User: The target is a bacterial polymerase beta nucleotidyltransferase domain-containing protein.

Target sequence: MKKVKNYEIYNLVKQIVRIIRRYIPDKNYKIYLYGSWMKGNALPNSDIDIAIYGQTEVDALIMIKIKDEIENLPTLRSIDLIDLNLVSENFKVSILQKGEKVDG

Starting nanobody, numbered sequentially along the chain: EVQLVESGGRLVRTGGSLRLSCAASGRVDSVYATGWFRQAPGKEREVVAAIDMRTGDTWHADFVKGRFTISRDNAKNTVYLQMNSLKPEDTAVYYCAALEADRYGPYRYYWGQGTQVTVSS

Modelled complex:
Amino acid sequence: MKKVKNYEIYNLVKQIVRIIRRYIPDKNYKIYLYGSWMKGNALPNSDIDIAIYGQTEVDALIMIKIKDEIENLPTLRSIDLIDLNLVSENFKVSILQKGEKVDG
Amino acid sequence: EVQLVESGGRLVRTGGSLRLSCAASGRVDSVYATGWFRQAPGKEREVVAAIDMRTGDTWHADFVKGRFTISRDNAKNTVYLQMNSLKPEDTAVYYCAALEADRYGPYRYYWGQGTQVTVSS
């Protein structure tokens, strides 16, 4: 996570990754930070945008558990989660090219 | 948007049975998972059971296995929680939640208002 310089955001992203890995230990599923934090125009209260990408979509039952734990994190920020296997090809390519891989 | 309305919560005796309903309306075709959650006074919310709306696969928490069963009726856009062998520890507000996947955006949770289940000794 060398590109993520905001200490508060770095710590929160680490917590999100820890939650995800509890349910998805397979490191072939990569985790990305994208959105305004990676474009360099994030405001101090900007949302945290997280993407997961592996060989197949994440099981829906796993995703509901991950999202629930993320919703319980002690933060006022909105945390968005997507699976790149479920988004349009153009959106997926943009995140893979411009996002920061934060795990995997 | 997805709207969820729970119903069926009431007072029952220990050992009794109850069926909860979660009726969905709005953009129901984009809902890919539905779950039942519960929160007892002074406790954190916990997931009880979940169903994959695309495949019908289900999951149940260990503390309810053999007693609770999640199911669905696609024609009615309704998800159920059949609760058998109820214990006082099952006393809680029960919520359903829907996880919507949008091809252009993040996953979204939608929650119902909750229905109270009370299990008396």

Advisor: The structures and binding effects here are model predictions, so experiments might show something different.

User: What does R103T do in the binder's CDR3?

Advisor: R103 makes a backbone-to-backbone hydrogen bond with S88, in a target loop. The variant ranks about the same as the start, which remains the working design. T103 still bonds to S88 through its backbone, suggesting that the arginine side chain adds little. Hydrogen bonds from binder Y107 and Y109 to the backbone of target L81 and I64 are lost at no evident net cost.

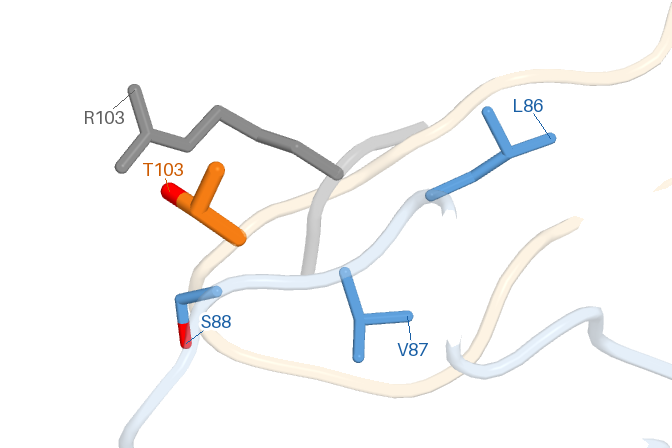
R103T near target L86, V87 and S88, with the old side chain gray, the new one orange and target residues blue. These views use one predicted model apiece and draw its polar contacts as dashes; the text goes by what most predictions agree on, which may be fewer bonds.

User: What about Y32I, in CDR1?

Advisor: Y32 rests against A60 and M63 on a target helix. With isoleucine, the nanobody is predicted to bind far better, and this becomes the working design. I32 touches only A60, while binder Y109 trades its hydrogen bond to the backbone of target I64 for one to D68. A compact aliphatic group may fit this nonpolar patch more easily than a bulky ring, though the contacts alone don't explain so large a gain.

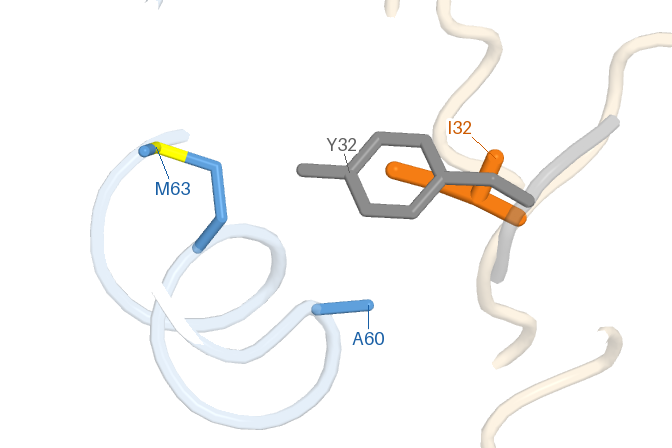
Y32I beside target A60 and M63.

User: How does Y107P fare?

Advisor: Y107, in CDR3, lies against target M63, L81, I82, D83 and L86, and its backbone hydrogen-bonds to that of L81, in a strand. The predicted effect is strongly negative, so the swap is dropped. P107 reaches only I82 and L86, and the bond disappears. Binder L99 also loses target M63 and K67, and binder P106 loses D80, although binder F37 gains I64. Proline has no amide hydrogen and restricts the backbone, so it probably both prevents strand pairing and distorts the surrounding loop.

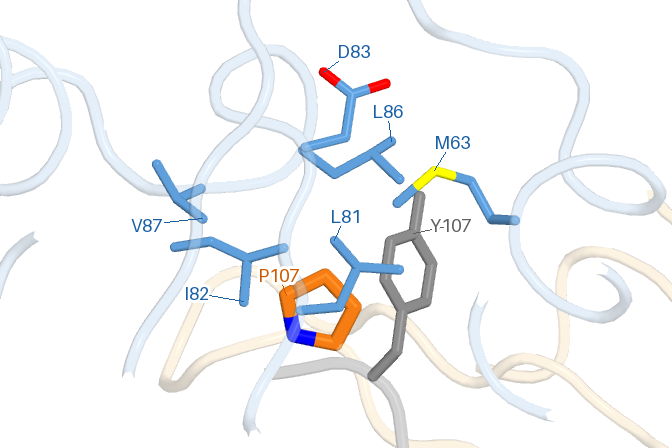
Y107P among target M63, L81, I82, D83 and L86.

User: And R54K, in CDR2?

Advisor: R54 forms a salt bridge with target E57. The lysine variant ranks worse, and arginine stays. K54 keeps the bridge, but binder V47 loses contact with target K65, and binder Y109 loses its hydrogen bond to D68. Charge alone seems insufficient: arginine's reach and broad guanidinium group may hold the nanobody in a more favorable position.

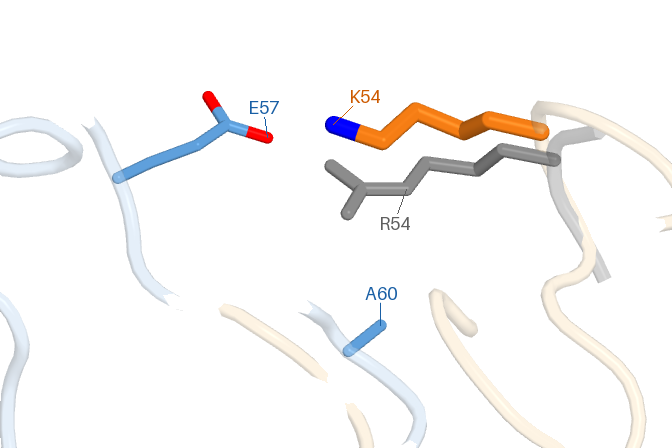
R54K with target E57 and A60.

User: What happens with Y107L?

Advisor: The tyrosine spans target M63, L81 through D83, and L86, with its backbone bonded to L81. Leucine is predicted to bind better and joins the working design. L107 keeps M63, L81 and the backbone bond while giving up the rest. Taken with the proline result, this suggests that the position needs a hydrophobic side chain on a backbone free to pair with the strand, and that the ring's wider coverage is dispensable.

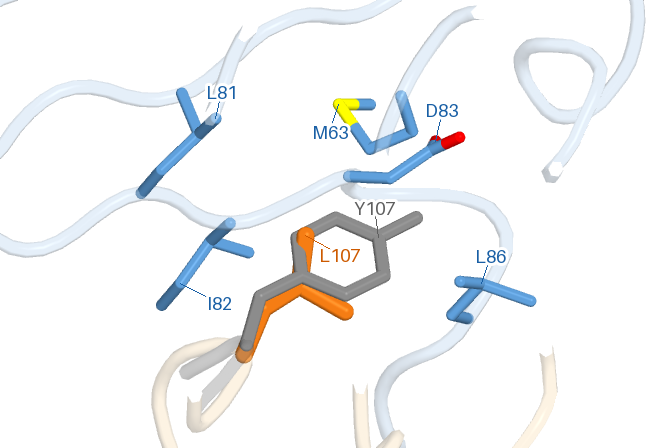
Y107L with target M63, L81, I82, D83 and L86.

User: How does R103L compare?

Advisor: R103 meets target S88 backbone to backbone. Predicted binding is essentially unchanged, so the swap is not kept. L103 preserves that hydrogen bond and adds a nonpolar contact with target V87, which apparently contributes little.

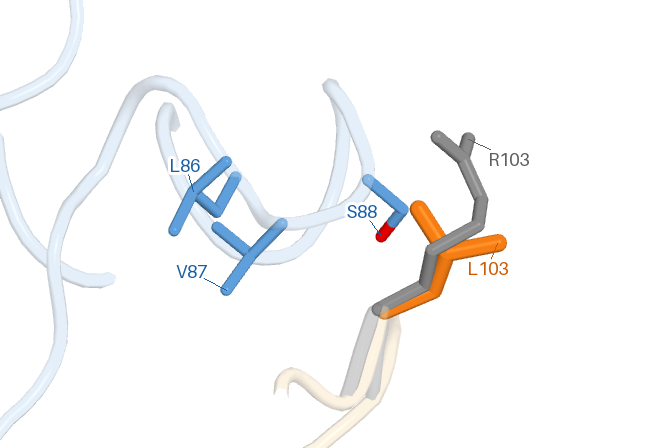
R103L near target L86, V87 and S88.

User: And an aromatic residue there, R103Y?

Advisor: The starting point is again arginine's main-chain bond to target S88. The predicted effect is neutral, and R103 stays. Y103 lies against both V87 and S88 with the bond intact. The likely reading is that the useful interaction belongs to the backbone, which very different residues supply equally well.

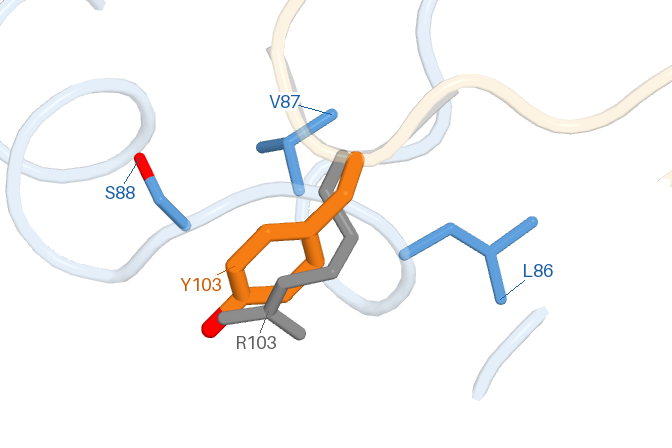
R103Y beside target L86, V87 and S88.

User: What does P106F do?

Advisor: P106, in CDR3, sits against D80 and I82 on the target strand. This variant ranks far worse and is set aside. F106 touches I82 and F91 but leaves D80. Target S88 also loses its backbone bond to binder R103 and its contact with binder Y104. Replacing a small, rigid residue with a large aromatic one probably reshapes this stretch of the loop.

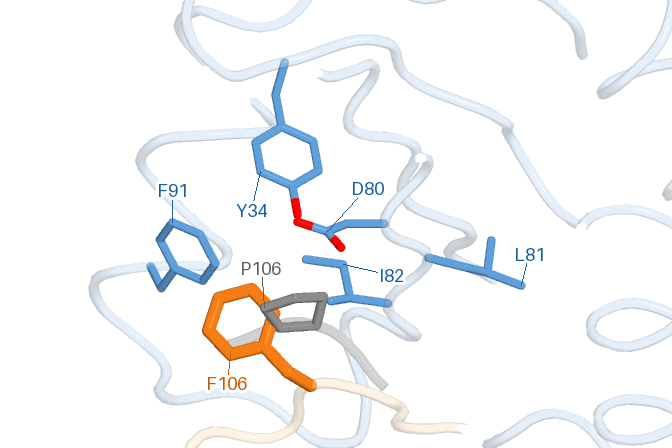
P106F among target Y34, D80, L81, I82 and F91.

User: What about P106D?

Advisor: This replaces the same proline, with its contacts to target D80 and I82. The nanobody is predicted to bind far worse, so proline is retained. D106 only grazes I82 and F91. Binder L107 gains target I82, but binder A33 loses I64, L99 loses K67, and R103 loses its bond to S88. A carboxylate is probably unwelcome beside nonpolar residues and the acidic D80. Since phenylalanine also fares badly, the shared cause may be the loss of proline's shape and rigidity.

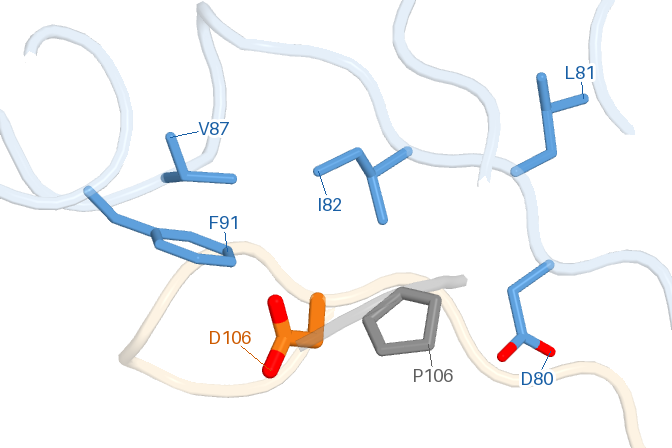
P106D with target D80, L81, I82, V87 and F91.

User: How does L99M turn out?

Advisor: L99, early in CDR3, contacts M63, I64 and K67 along the target helix. The predicted effect is negative, leaving the working design as it is. M99 touches A60, M63 and I64 but no longer K67. Binder A33 loses target I64, binder L107 loses M63, and binder Y109 loses its hydrogen bond to D68. Branched leucine seems to fill this space in a way that seats its neighbors better than the longer, more flexible methionine does.

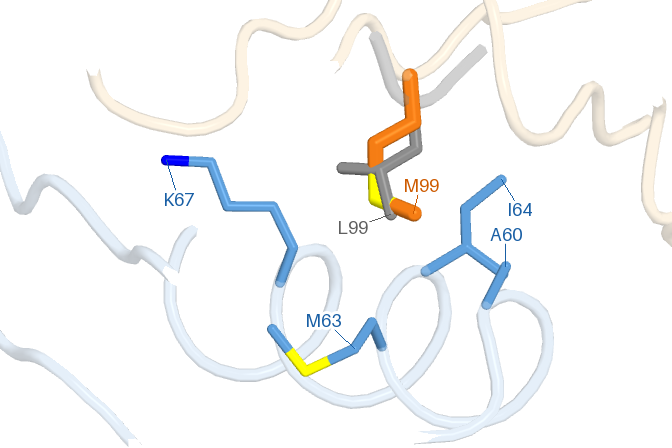
L99M against target A60, M63, I64 and K67.

User: And W59E, in CDR2?

Advisor: W59 lies along target K65. With glutamate the variant ranks far worse, and tryptophan stays. E59 does form a salt bridge with K65, while binder L107 loses target M63. A charge pair must compete with water, and it probably cannot replace the broad surface that an indole ring offers to lysine's long side chain.

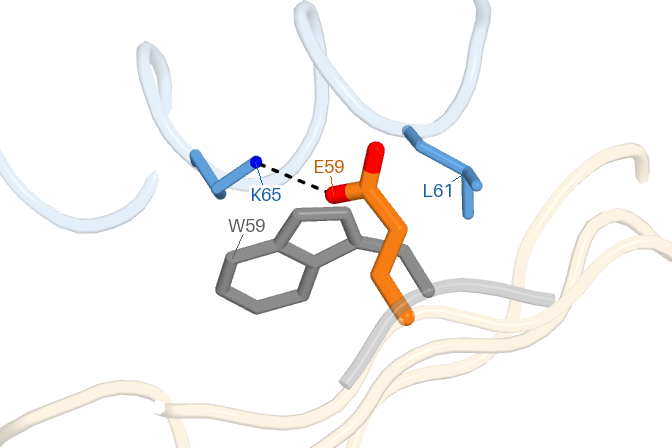
W59E beside target L61 and K65.

User: What is the effect of Y109L?

Advisor: Y109, in CDR3, rests on target I64, K67, D68 and E71 and hydrogen-bonds to D68. The predicted effect is positive, and the swap enters the working design. L109 touches the same residues without the hydrogen bond, and the binder's framework residue W111 gains one to target E71. Nonpolar contact appears to matter more here than the hydroxyl, and the smaller side chain may let W111 settle against the helix.

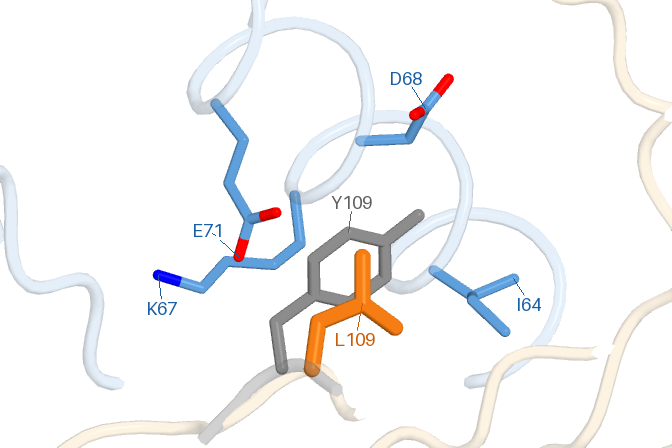
Y109L against target I64, K67, D68 and E71.

User: What about T34V, in CDR1?

Advisor: T34 makes only glancing contact with target I64. The variant ranks level with the working design and is not adopted. V34 is just as marginal to the interface, which probably explains why exchanging a hydroxyl for a methyl matters so little.

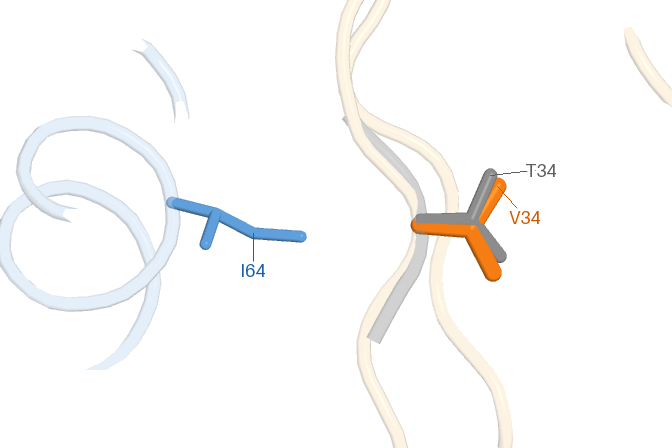
T34V near target I64.

User: How does Y104V fare?

Advisor: Y104, in CDR3, leans on target S88. Predicted binding hardly moves, so tyrosine remains. V104 only brushes S88 and F91, and binder R103 loses its packing against S88 while keeping the backbone bond. Side-chain contact with this target loop seems to count for little.

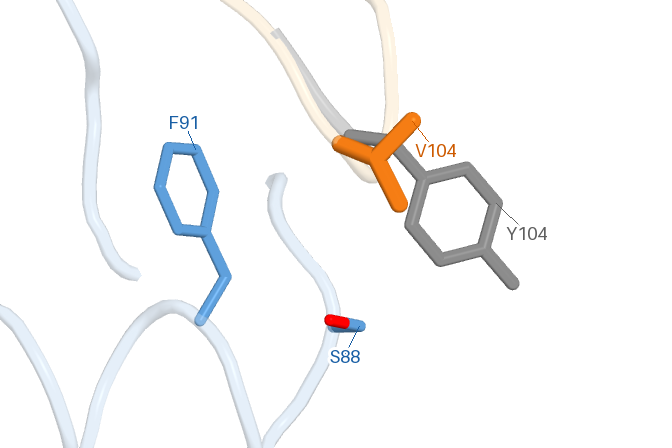
Y104V with target S88 and F91.

User: What does I32E do?

Advisor: I32 sits against target A60. The glutamate variant is predicted to bind far worse, and isoleucine is kept. E32 scarcely reaches A60 and L86, and binder R103 loses both its hydrogen bond and its packing with target S88. A charge is probably costly in this nonpolar spot. Together with the tyrosine comparison, that points to a preference for a medium-sized hydrophobic residue.

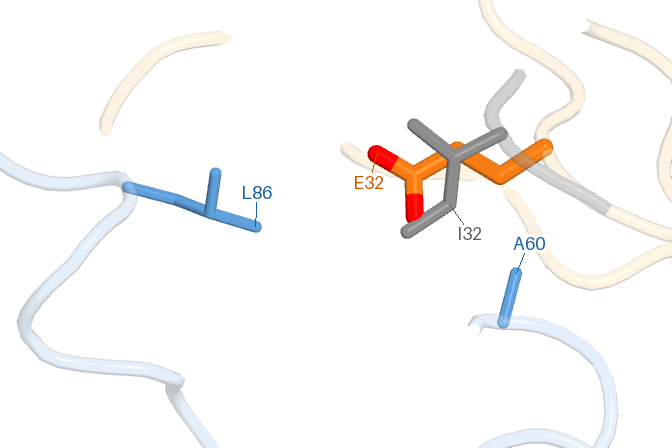
I32E near target A60 and L86.

User: And R103K?

Advisor: In the working design, R103 rests against target S88 and bonds to its backbone. There is no appreciable change in rank, so arginine stays. K103 retains only the backbone bond. As with threonine, leucine and tyrosine, the identity of the side chain appears unimportant.

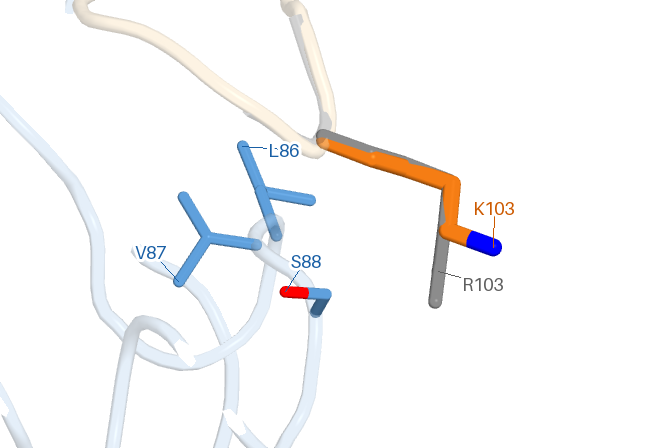
R103K with target L86, V87 and S88.

User: Which design ranks best overall?

Advisor: It is Y32I+Y107L+Y109L, which is predicted to bind far better than the start and has a confidently modelled interface.

Its sequence: EVQLVESGGRLVRTGGSLRLSCAASGRVDSVIATGWFRQAPGKEREVVAAIDMRTGDTWHADFVKGRFTISRDNAKNTVYLQMNSLKPEDTAVYYCAALEADRYGPLRLYWGQGTQVTVSS

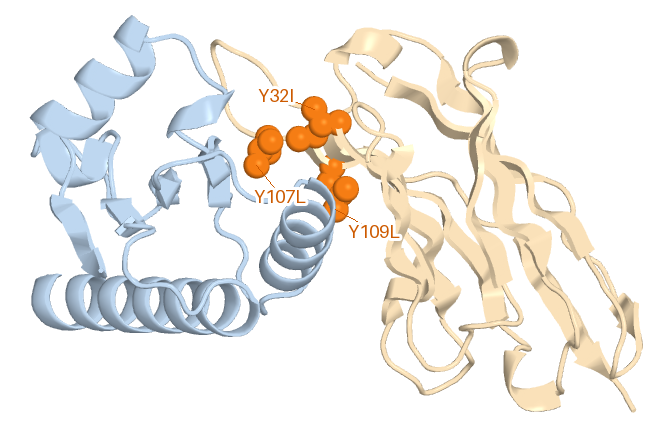
The whole final complex, with the target pale blue, the binder pale orange and the side chains that differ from the start as orange spheres.

User: What does this target want from a binder?

Advisor: The predictions favor branched aliphatic side chains against the target's helical face from A60 to E71. On the binder, that means isoleucine at 32 and leucine at 107 and 109, each preferred to tyrosine, and leucine over methionine at 99. They also favor a CDR3 with proline at 106 and a backbone able to bond to target L81 from 107 and to S88 from 103. In CDR2, they prefer arginine at 54 for target E57 and tryptophan at 59 for target K65. The modelled interface also has salt bridges from binder R45 to target D68 and from binder R108 to target D80, though no variant tests them.

Binder positions 34, 103 and 104 tolerate the swaps tried without benefiting from them. The predictions argue most strongly against an acidic residue at 32, 59 or 106, a bulky ring at 106, and proline at 107.